Client: My target is sunflower polygalacturonase: MAVLATLNLHGNRISGKLPATLMNSSISILNLSRNAIEGNIPDVFGPRSYFMMMDLSHNNLKGPIPKTITSATYIGHLDLSYNHLCGAIPAVSWFEHLEASSFVNNDCLCGKPLKSC

My starting minibinder is: GRIPIQLPIEREGRPDIRANIVLRVADGEMPDDPEDRLDVIEDAIEEFLSENYELILGSDGEDYDPEIEAEDLEADDDDVRARLRVRLRRRRR

Computed backbone of the complex, before any changes:
């Protein structure tokens, strides 16, 4: 059986929503940057999330960073910049090591590595 | 093993999507016959498209009826790589 390990849709004009099935998949490298993807990031991450790299930057995503993302402990690179996200950035040790550049240019994100809420 | 695939996706009435994917296949699960290898790849692509329908078509997915066709499949002698073409056709009334 072949399973999807890498999905790169960078730089298209995709305007759909993130499916929950995609965010709850076995993908390790996901690049959806620079599209027009809309809606919320599905709150479906868990300890079986194998994402190592996730770039969702430069889209039209809104709402909060899902609390379940803290369960995706394999993430070494995350970029949520240039969206319309709002709310507190989850306060867990591996998330605090991400660079501020991963979260800039959103509507109202707060918390490390950005300014306090 | 890993199989890198270039995947142009044609959407009727909308711009094409360029996807680059990598499939993972467990040791011993990839067929030896090249045609059987392409069938494994096509099945994985069809599953991906069916599971990610809303992302590819957007919030107005009811306008399209997904008829998934794999075309232009290539595999070289020593490695498997593939180029597939997918067409998404507008739903008829």
């Amino acid at each position: 059986m072949a399973v999807l390990a890498t999905l790169n849709l960078h730089g298209n004009r995709i305007s759909g929503k993130l499916p929950a099935t995609l965010m709850n998949s076995s993908i390790s490298i996901l690049n959806l940057s620079r599209n027009a993807i809309e809606g919320n990031i599905p709150d479906v991450f868990g300890p079986r999330s194998y994402f190592m790299m996730m770039d969702l930057s430069h889209n039209n995503l809104k709402g909060p960073i899902p609390k379940t993302i803290t369960s995706a402990t394999y993430i070494g690179h995350l970029d949520l910049s240039y969206n319309h996200l709002c709310g507190a950035i989850p306060a867990v040790s591996w998330f605090e090591h991400l660079e501020a550049s991963s979260f800039v240019n959103n509507d109202c994100l707060c918390g490390k590595p950005l300014k306090s809420c | 093993g890993r199989i890198p695939i270039q995947l142009p996706i044609e959407r009727e009435g909308r711009p094409d999507i360029r996807a680059n994917i990598v499939l993972r296949v467990a040791d011993g699960e990839m067929p030896d016959d090249p045609e059987d290898r392409l069938d494994v790849i096509e099945d994985a692509i069809e599953e991906f498209l069916s599971e990610n329908y809303e992302l590819i078509l957007g919030s107005d997915g009811e306008d399209y009826d997904p008829e998934i066709e794999a075309e232009d499949l290539e595999a070289d002698d020593d490695d498997v790589r593939a180029r597939l073409r997918v067409r998404l056709r507008r739903r008829r009334r």

Where do they meet?

Consultant: The binder's second strand pairs with the target's strand from Ala2 to Asn8, while its first helix covers target Leu4, Leu7, Ile14, Pro19 and Leu22. All structures and outcomes here are computed, not measured, and real binding may differ.

Client: In that binder strand, Arg24 hydrogen-bonds to target Val3's backbone and touches Val3 and Ala5. Summarise the consequence of R24N.

Consultant: Essentially unaltered predicted binding, so the start remains our baseline. Asparagine loses the packing but keeps the backbone bond, which seems to matter more.

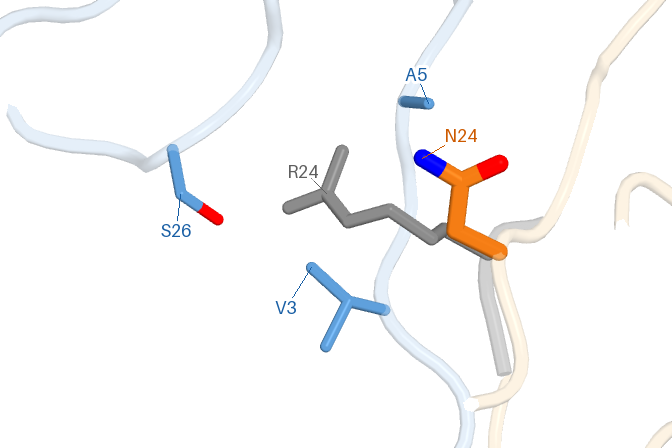
R24N beside target Val3 and Ala5, with the old side chain gray, the new one orange and target residues blue. Dashes in these pictures mark polar contacts in a single prediction; a bond that most other predictions lack is treated as absent in the text.

Client: Nearby in the strand, Arg18 makes a backbone hydrogen bond to target Asn12. Should I worry about R18F?

Consultant: No, it seems to leave predicted binding alone. The bond survives, presumably because it doesn't need arginine's side chain. The baseline stands.

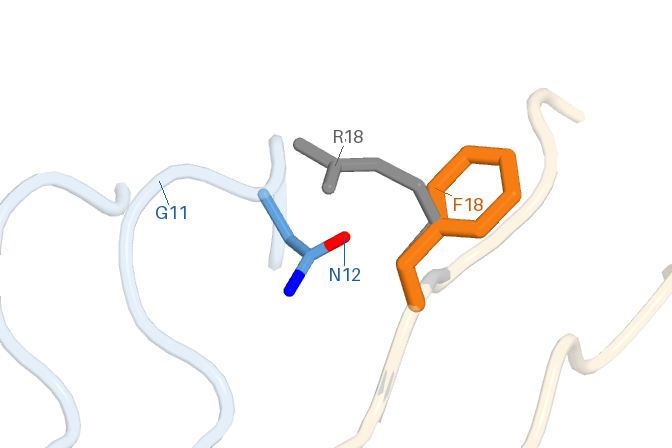
R18F near target Gly11 and Asn12.

Client: Strand residue Ile21 rests against target Leu4 and Leu7. What happens with I21N?

Consultant: Predicted binding deteriorates sharply, and no reliable bound arrangement emerges. A polar amide probably suits those greasy leucines poorly. Ile21 stays.

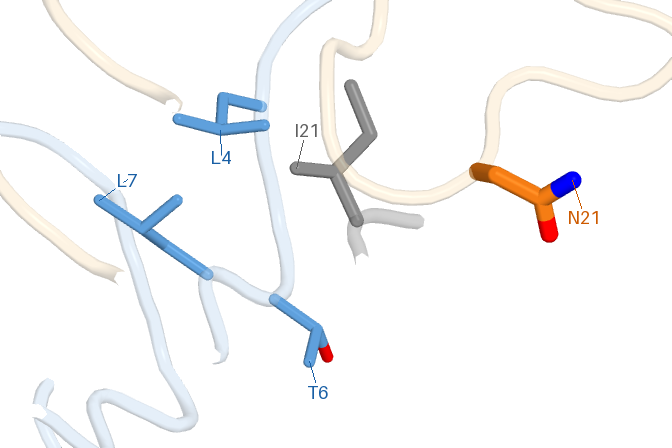
I21N overlaid on the baseline's pose, with target Leu4, Thr6 and Leu7.

Client: Ile17, in the same strand, contacts target Asn12 and Ile14. Would I17S be preferred?

Consultant: No, the baseline is predicted to bind far better. Serine only grazes Asn12, and binder Arg24 stops packing against target Val3. Serine is probably too small and polar to cover Ile14.

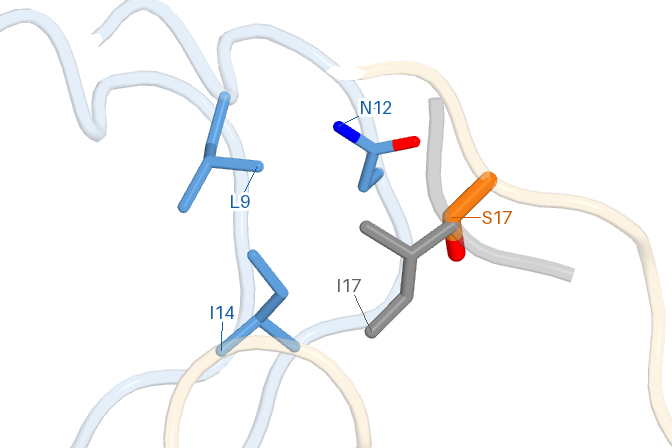
I17S with target Leu9, Asn12 and Ile14.

Client: Glu35, in the first helix, has no lasting target contact. What do you expect from E35D?

Consultant: Probably improved binding, making this the new baseline. The shorter aspartate has no lasting contact either, so the interface doesn't explain the gain.

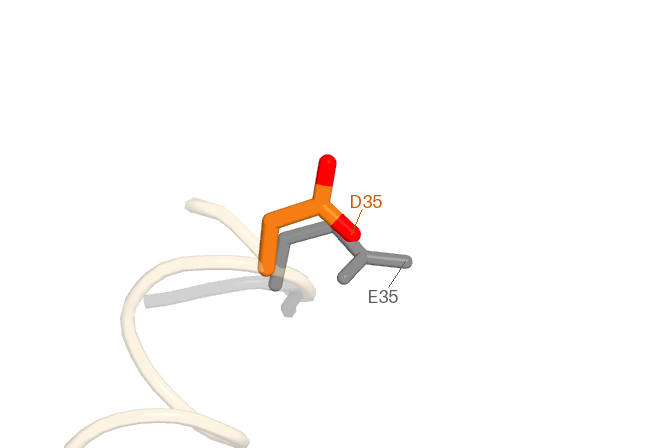
E35D, with no target residue close enough to draw.

Client: Strand residue Leu23 lies against target Ala2 and Leu4. Summarise the effect of L23T.

Consultant: Greatly reduced predicted binding. Threonine merely brushes the target from Ala2 to Ala5, and binder Ile21 loses target Leu7. It probably offers too little nonpolar bulk, so Leu23 stays.

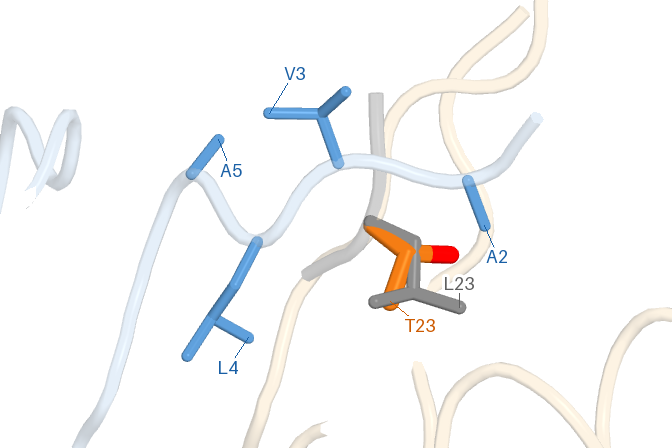
L23T facing target Ala2, Val3, Leu4 and Ala5.

Client: Might L23Y, replacing that same leucine against Ala2 and Leu4, hurt binding?

Consultant: Yes, binding is predicted to worsen, though less severely. Tyrosine contacts target Ala2, Val3 and Leu4, but the binder's helix loses Phe48's contact with target Leu4 and Glu51's bond to target Thr21. The ring may crowd a space that leucine fits, so we keep leucine.

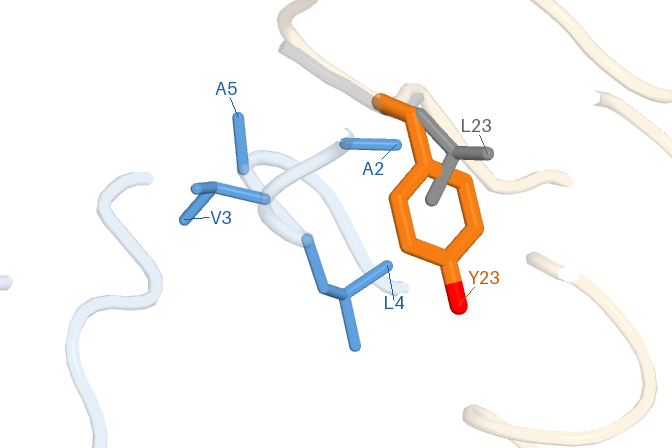
L23Y facing target Ala2, Val3, Leu4 and Ala5.

Client: What happens with R18H/L55I? Arg18 bonds to target Asn12, and Leu55, in the first helix, now covers target Ile14 and Pro19.

Consultant: Binding probably deteriorates, so neither change is kept. His18 retains the bond and Ile55 adds target Ile37, but binder Glu51 loses its bond to target Thr21. Isoleucine's branching may suit the helix less well, though either change could be responsible.

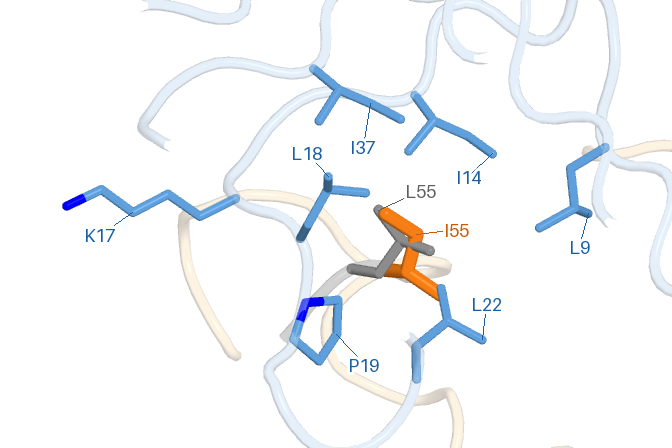
L55I among target Ile14, Pro19, Leu22 and Ile37.

Client: Next along the helix, Ile56 just grazes target Leu9. Would I56L beat the baseline?

Consultant: No, neither is predicted to bind clearly better. Leucine makes the same glancing contact, probably too marginal for shape to matter. Ile56 stays.

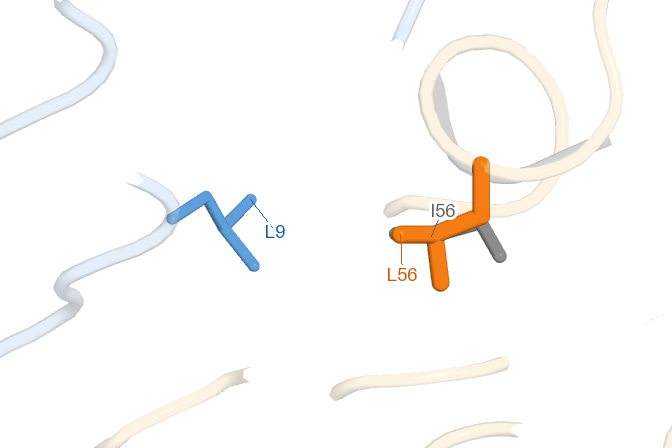
I56L near target Leu9.

Client: Gly58, in the following loop, has no stable target contact. What is the expected outcome of G58D?

Consultant: Probably improved binding, and we carry it forward. Aspartate settles against target Gly16, and binder Glu54 gains a backbone hydrogen bond with target Lys17. An acid beside that lysine may help draw the helix end in.

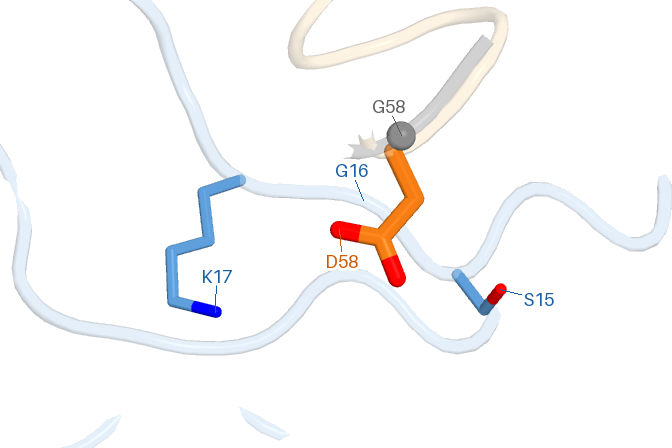
G58D beside target Ser15, Gly16 and Lys17.

Client: Summarise P4H/R24A. Pro4, in the first strand, makes no steady contact, while Arg24 bonds to target Val3 and touches Val3 and Ala5.

Consultant: Predicted binding is about the same, so the baseline holds. His4 makes no steady contact, and Ala24 keeps only the backbone bond, again suggesting that arginine is dispensable. Binder Phe48 loses target Leu4 and binder Glu54 its bond to target Lys17, without evident cost.

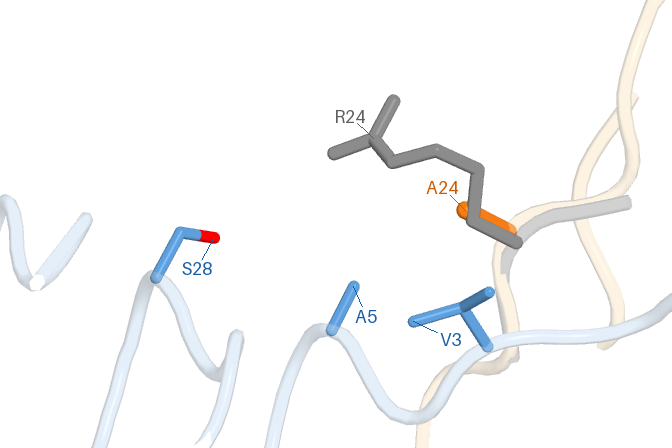
R24A near target Val3 and Ala5.

Client: In the helix, Phe48 covers target Leu4 and Leu7, and Leu55 covers target Ile14, Pro19 and Ile37. Should F48L/L55Q worry me?

Consultant: Yes, binding is predicted to worsen greatly, so both are dropped. Leu48 reaches only Leu4, and Gln55 scarcely meets Pro19. Binder Ile56 picks up target Ile14, but binder Glu51, Glu54 and Asp58 lose their holds on target Thr21, Lys17 and Gly16. Thinner hydrophobic cover is the likely cause, though I can't apportion the blame.

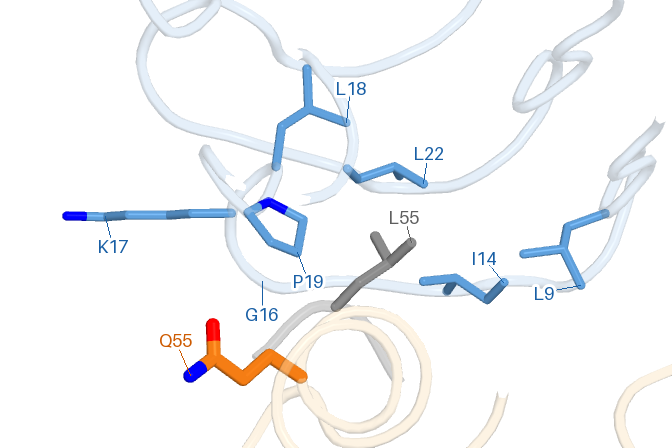
L55Q among target Ile14, Lys17, Pro19 and Leu22.

Client: What happens with A44H/E67S? Helix residue Ala44 skims target Ala2, and Glu67, in the third strand, has no steady contact.

Consultant: Binding probably improves, and both enter the baseline. His44 packs against Ala2 and hydrogen-bonds to its backbone, while Ser67 makes no steady contact. Binder Leu23 gives up target Ala2, and binder Arg24 gives up target Ala5. Histidine's longer reach is a plausible reason, but its effect isn't separated from serine's.

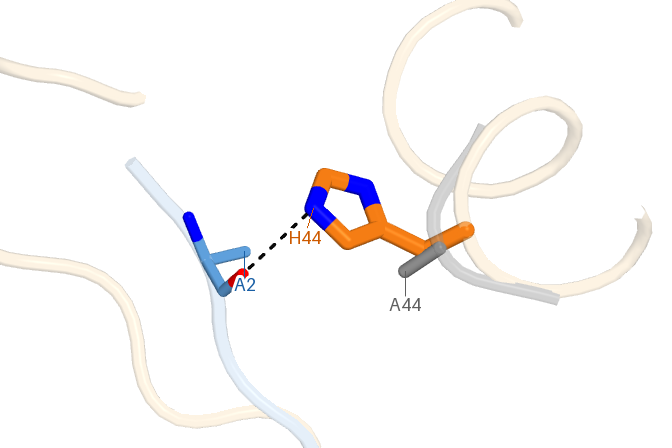
A44H beside target Ala2.

Client: Would I21M/V22I be preferred? Ile21 touches target Leu4 and Leu7, while Val22 bonds to the backbone of target Ala5 and Thr6 and leans on Thr6.

Consultant: No, the baseline is predicted to bind far better. Met21 touches only Leu4, while Ile22 keeps valine's contacts. Farther off, binder Leu55 loses the baseline's backbone bonds to target Gly16 and Lys17, and binder Asp58 its salt bridge to Lys17. The pair may shift how the binder sits.

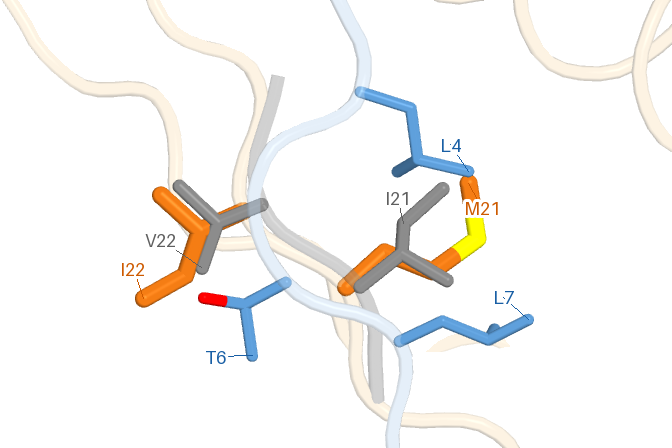
I21M/V22I with target Leu4, Thr6 and Leu7.

Client: What do you expect from I21M alone, replacing the isoleucine against Leu4 and Leu7?

Consultant: Probably unchanged binding, so the baseline stays. Methionine touches only Leu4, and binder Phe48 loses that residue, yet a nonpolar chain apparently suffices where asparagine doesn't. That implicates V22I in the previous candidate, alone or together with methionine.

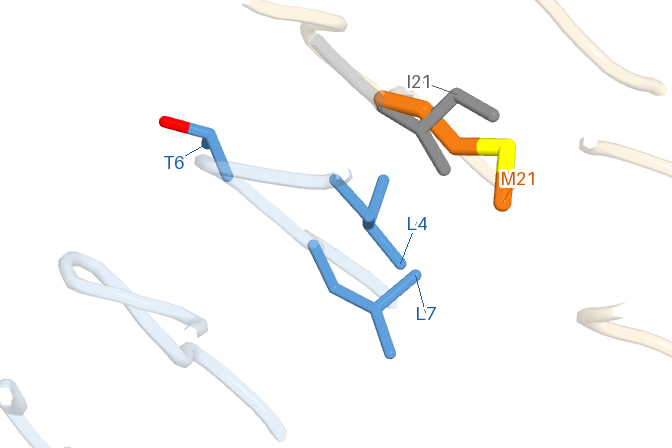
I21M with target Leu4, Thr6 and Leu7.

Client: Ala75, in the third strand, has no sustained target contact. Summarise the consequence of A75R.

Consultant: Reduced predicted binding, so alanine stays. Arginine makes no sustained contact either, and binder Arg24 stops packing against target Val3. The contacts don't really explain the drop.

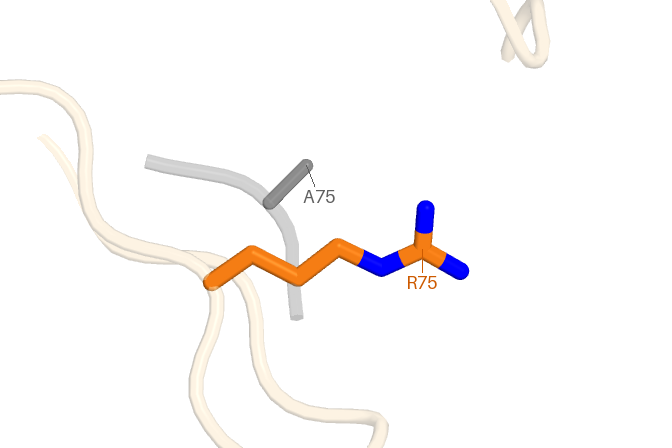
A75R, with no target residue close enough to draw.

Client: Which design comes out best?

Consultant: The one carrying E35D/A44H/G58D/E67S, confidently modelled and predicted to bind far better than the start: GRIPIQLPIEREGRPDIRANIVLRVADGEMPDDPDDRLDVIEDHIEEFLSENYELILDSDGEDYDPSIEAEDLEADDDDVRARLRVRLRRRRR

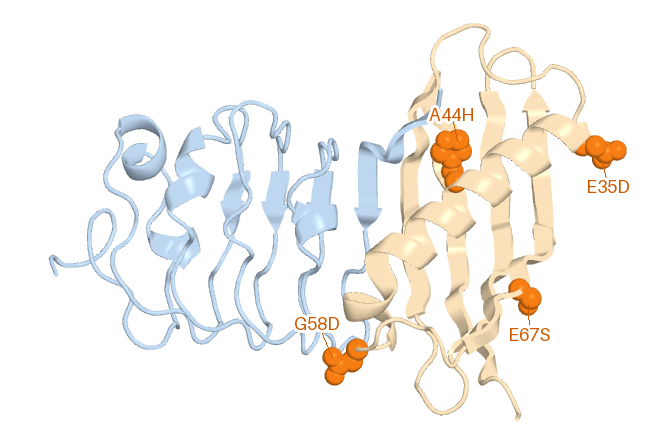
The final complex, with the target pale blue, the binder pale orange and side chains differing from the start as orange spheres.

Client: So what does this target want?

Consultant: The predictions favor a binder strand paired to the target's backbone through positions 20, 22 and 24, with hydrophobic side chains alongside: isoleucine at 17 for target Ile14, isoleucine or methionine at 21 and leucine at 23 for target Leu4. Positions 18 and 24 look tolerant, apparently because their backbones do the work.

In the helix, they favor keeping Phe48 over target Leu4 and Leu7, and Leu55 over target Ile14, Pro19 and Ile37. At the edges, they favor aspartate at 58 near target Lys17, although target Glu38 puts a like charge close by, and, less certainly, histidine at 44 against target Ala2. Asp35 helps for reasons unknown.

They argue against small polar residues at 17, 21 or 23, tyrosine at 23 and arginine at 75, and against the combinations R18H/L55I, F48L/L55Q and I21M/V22I.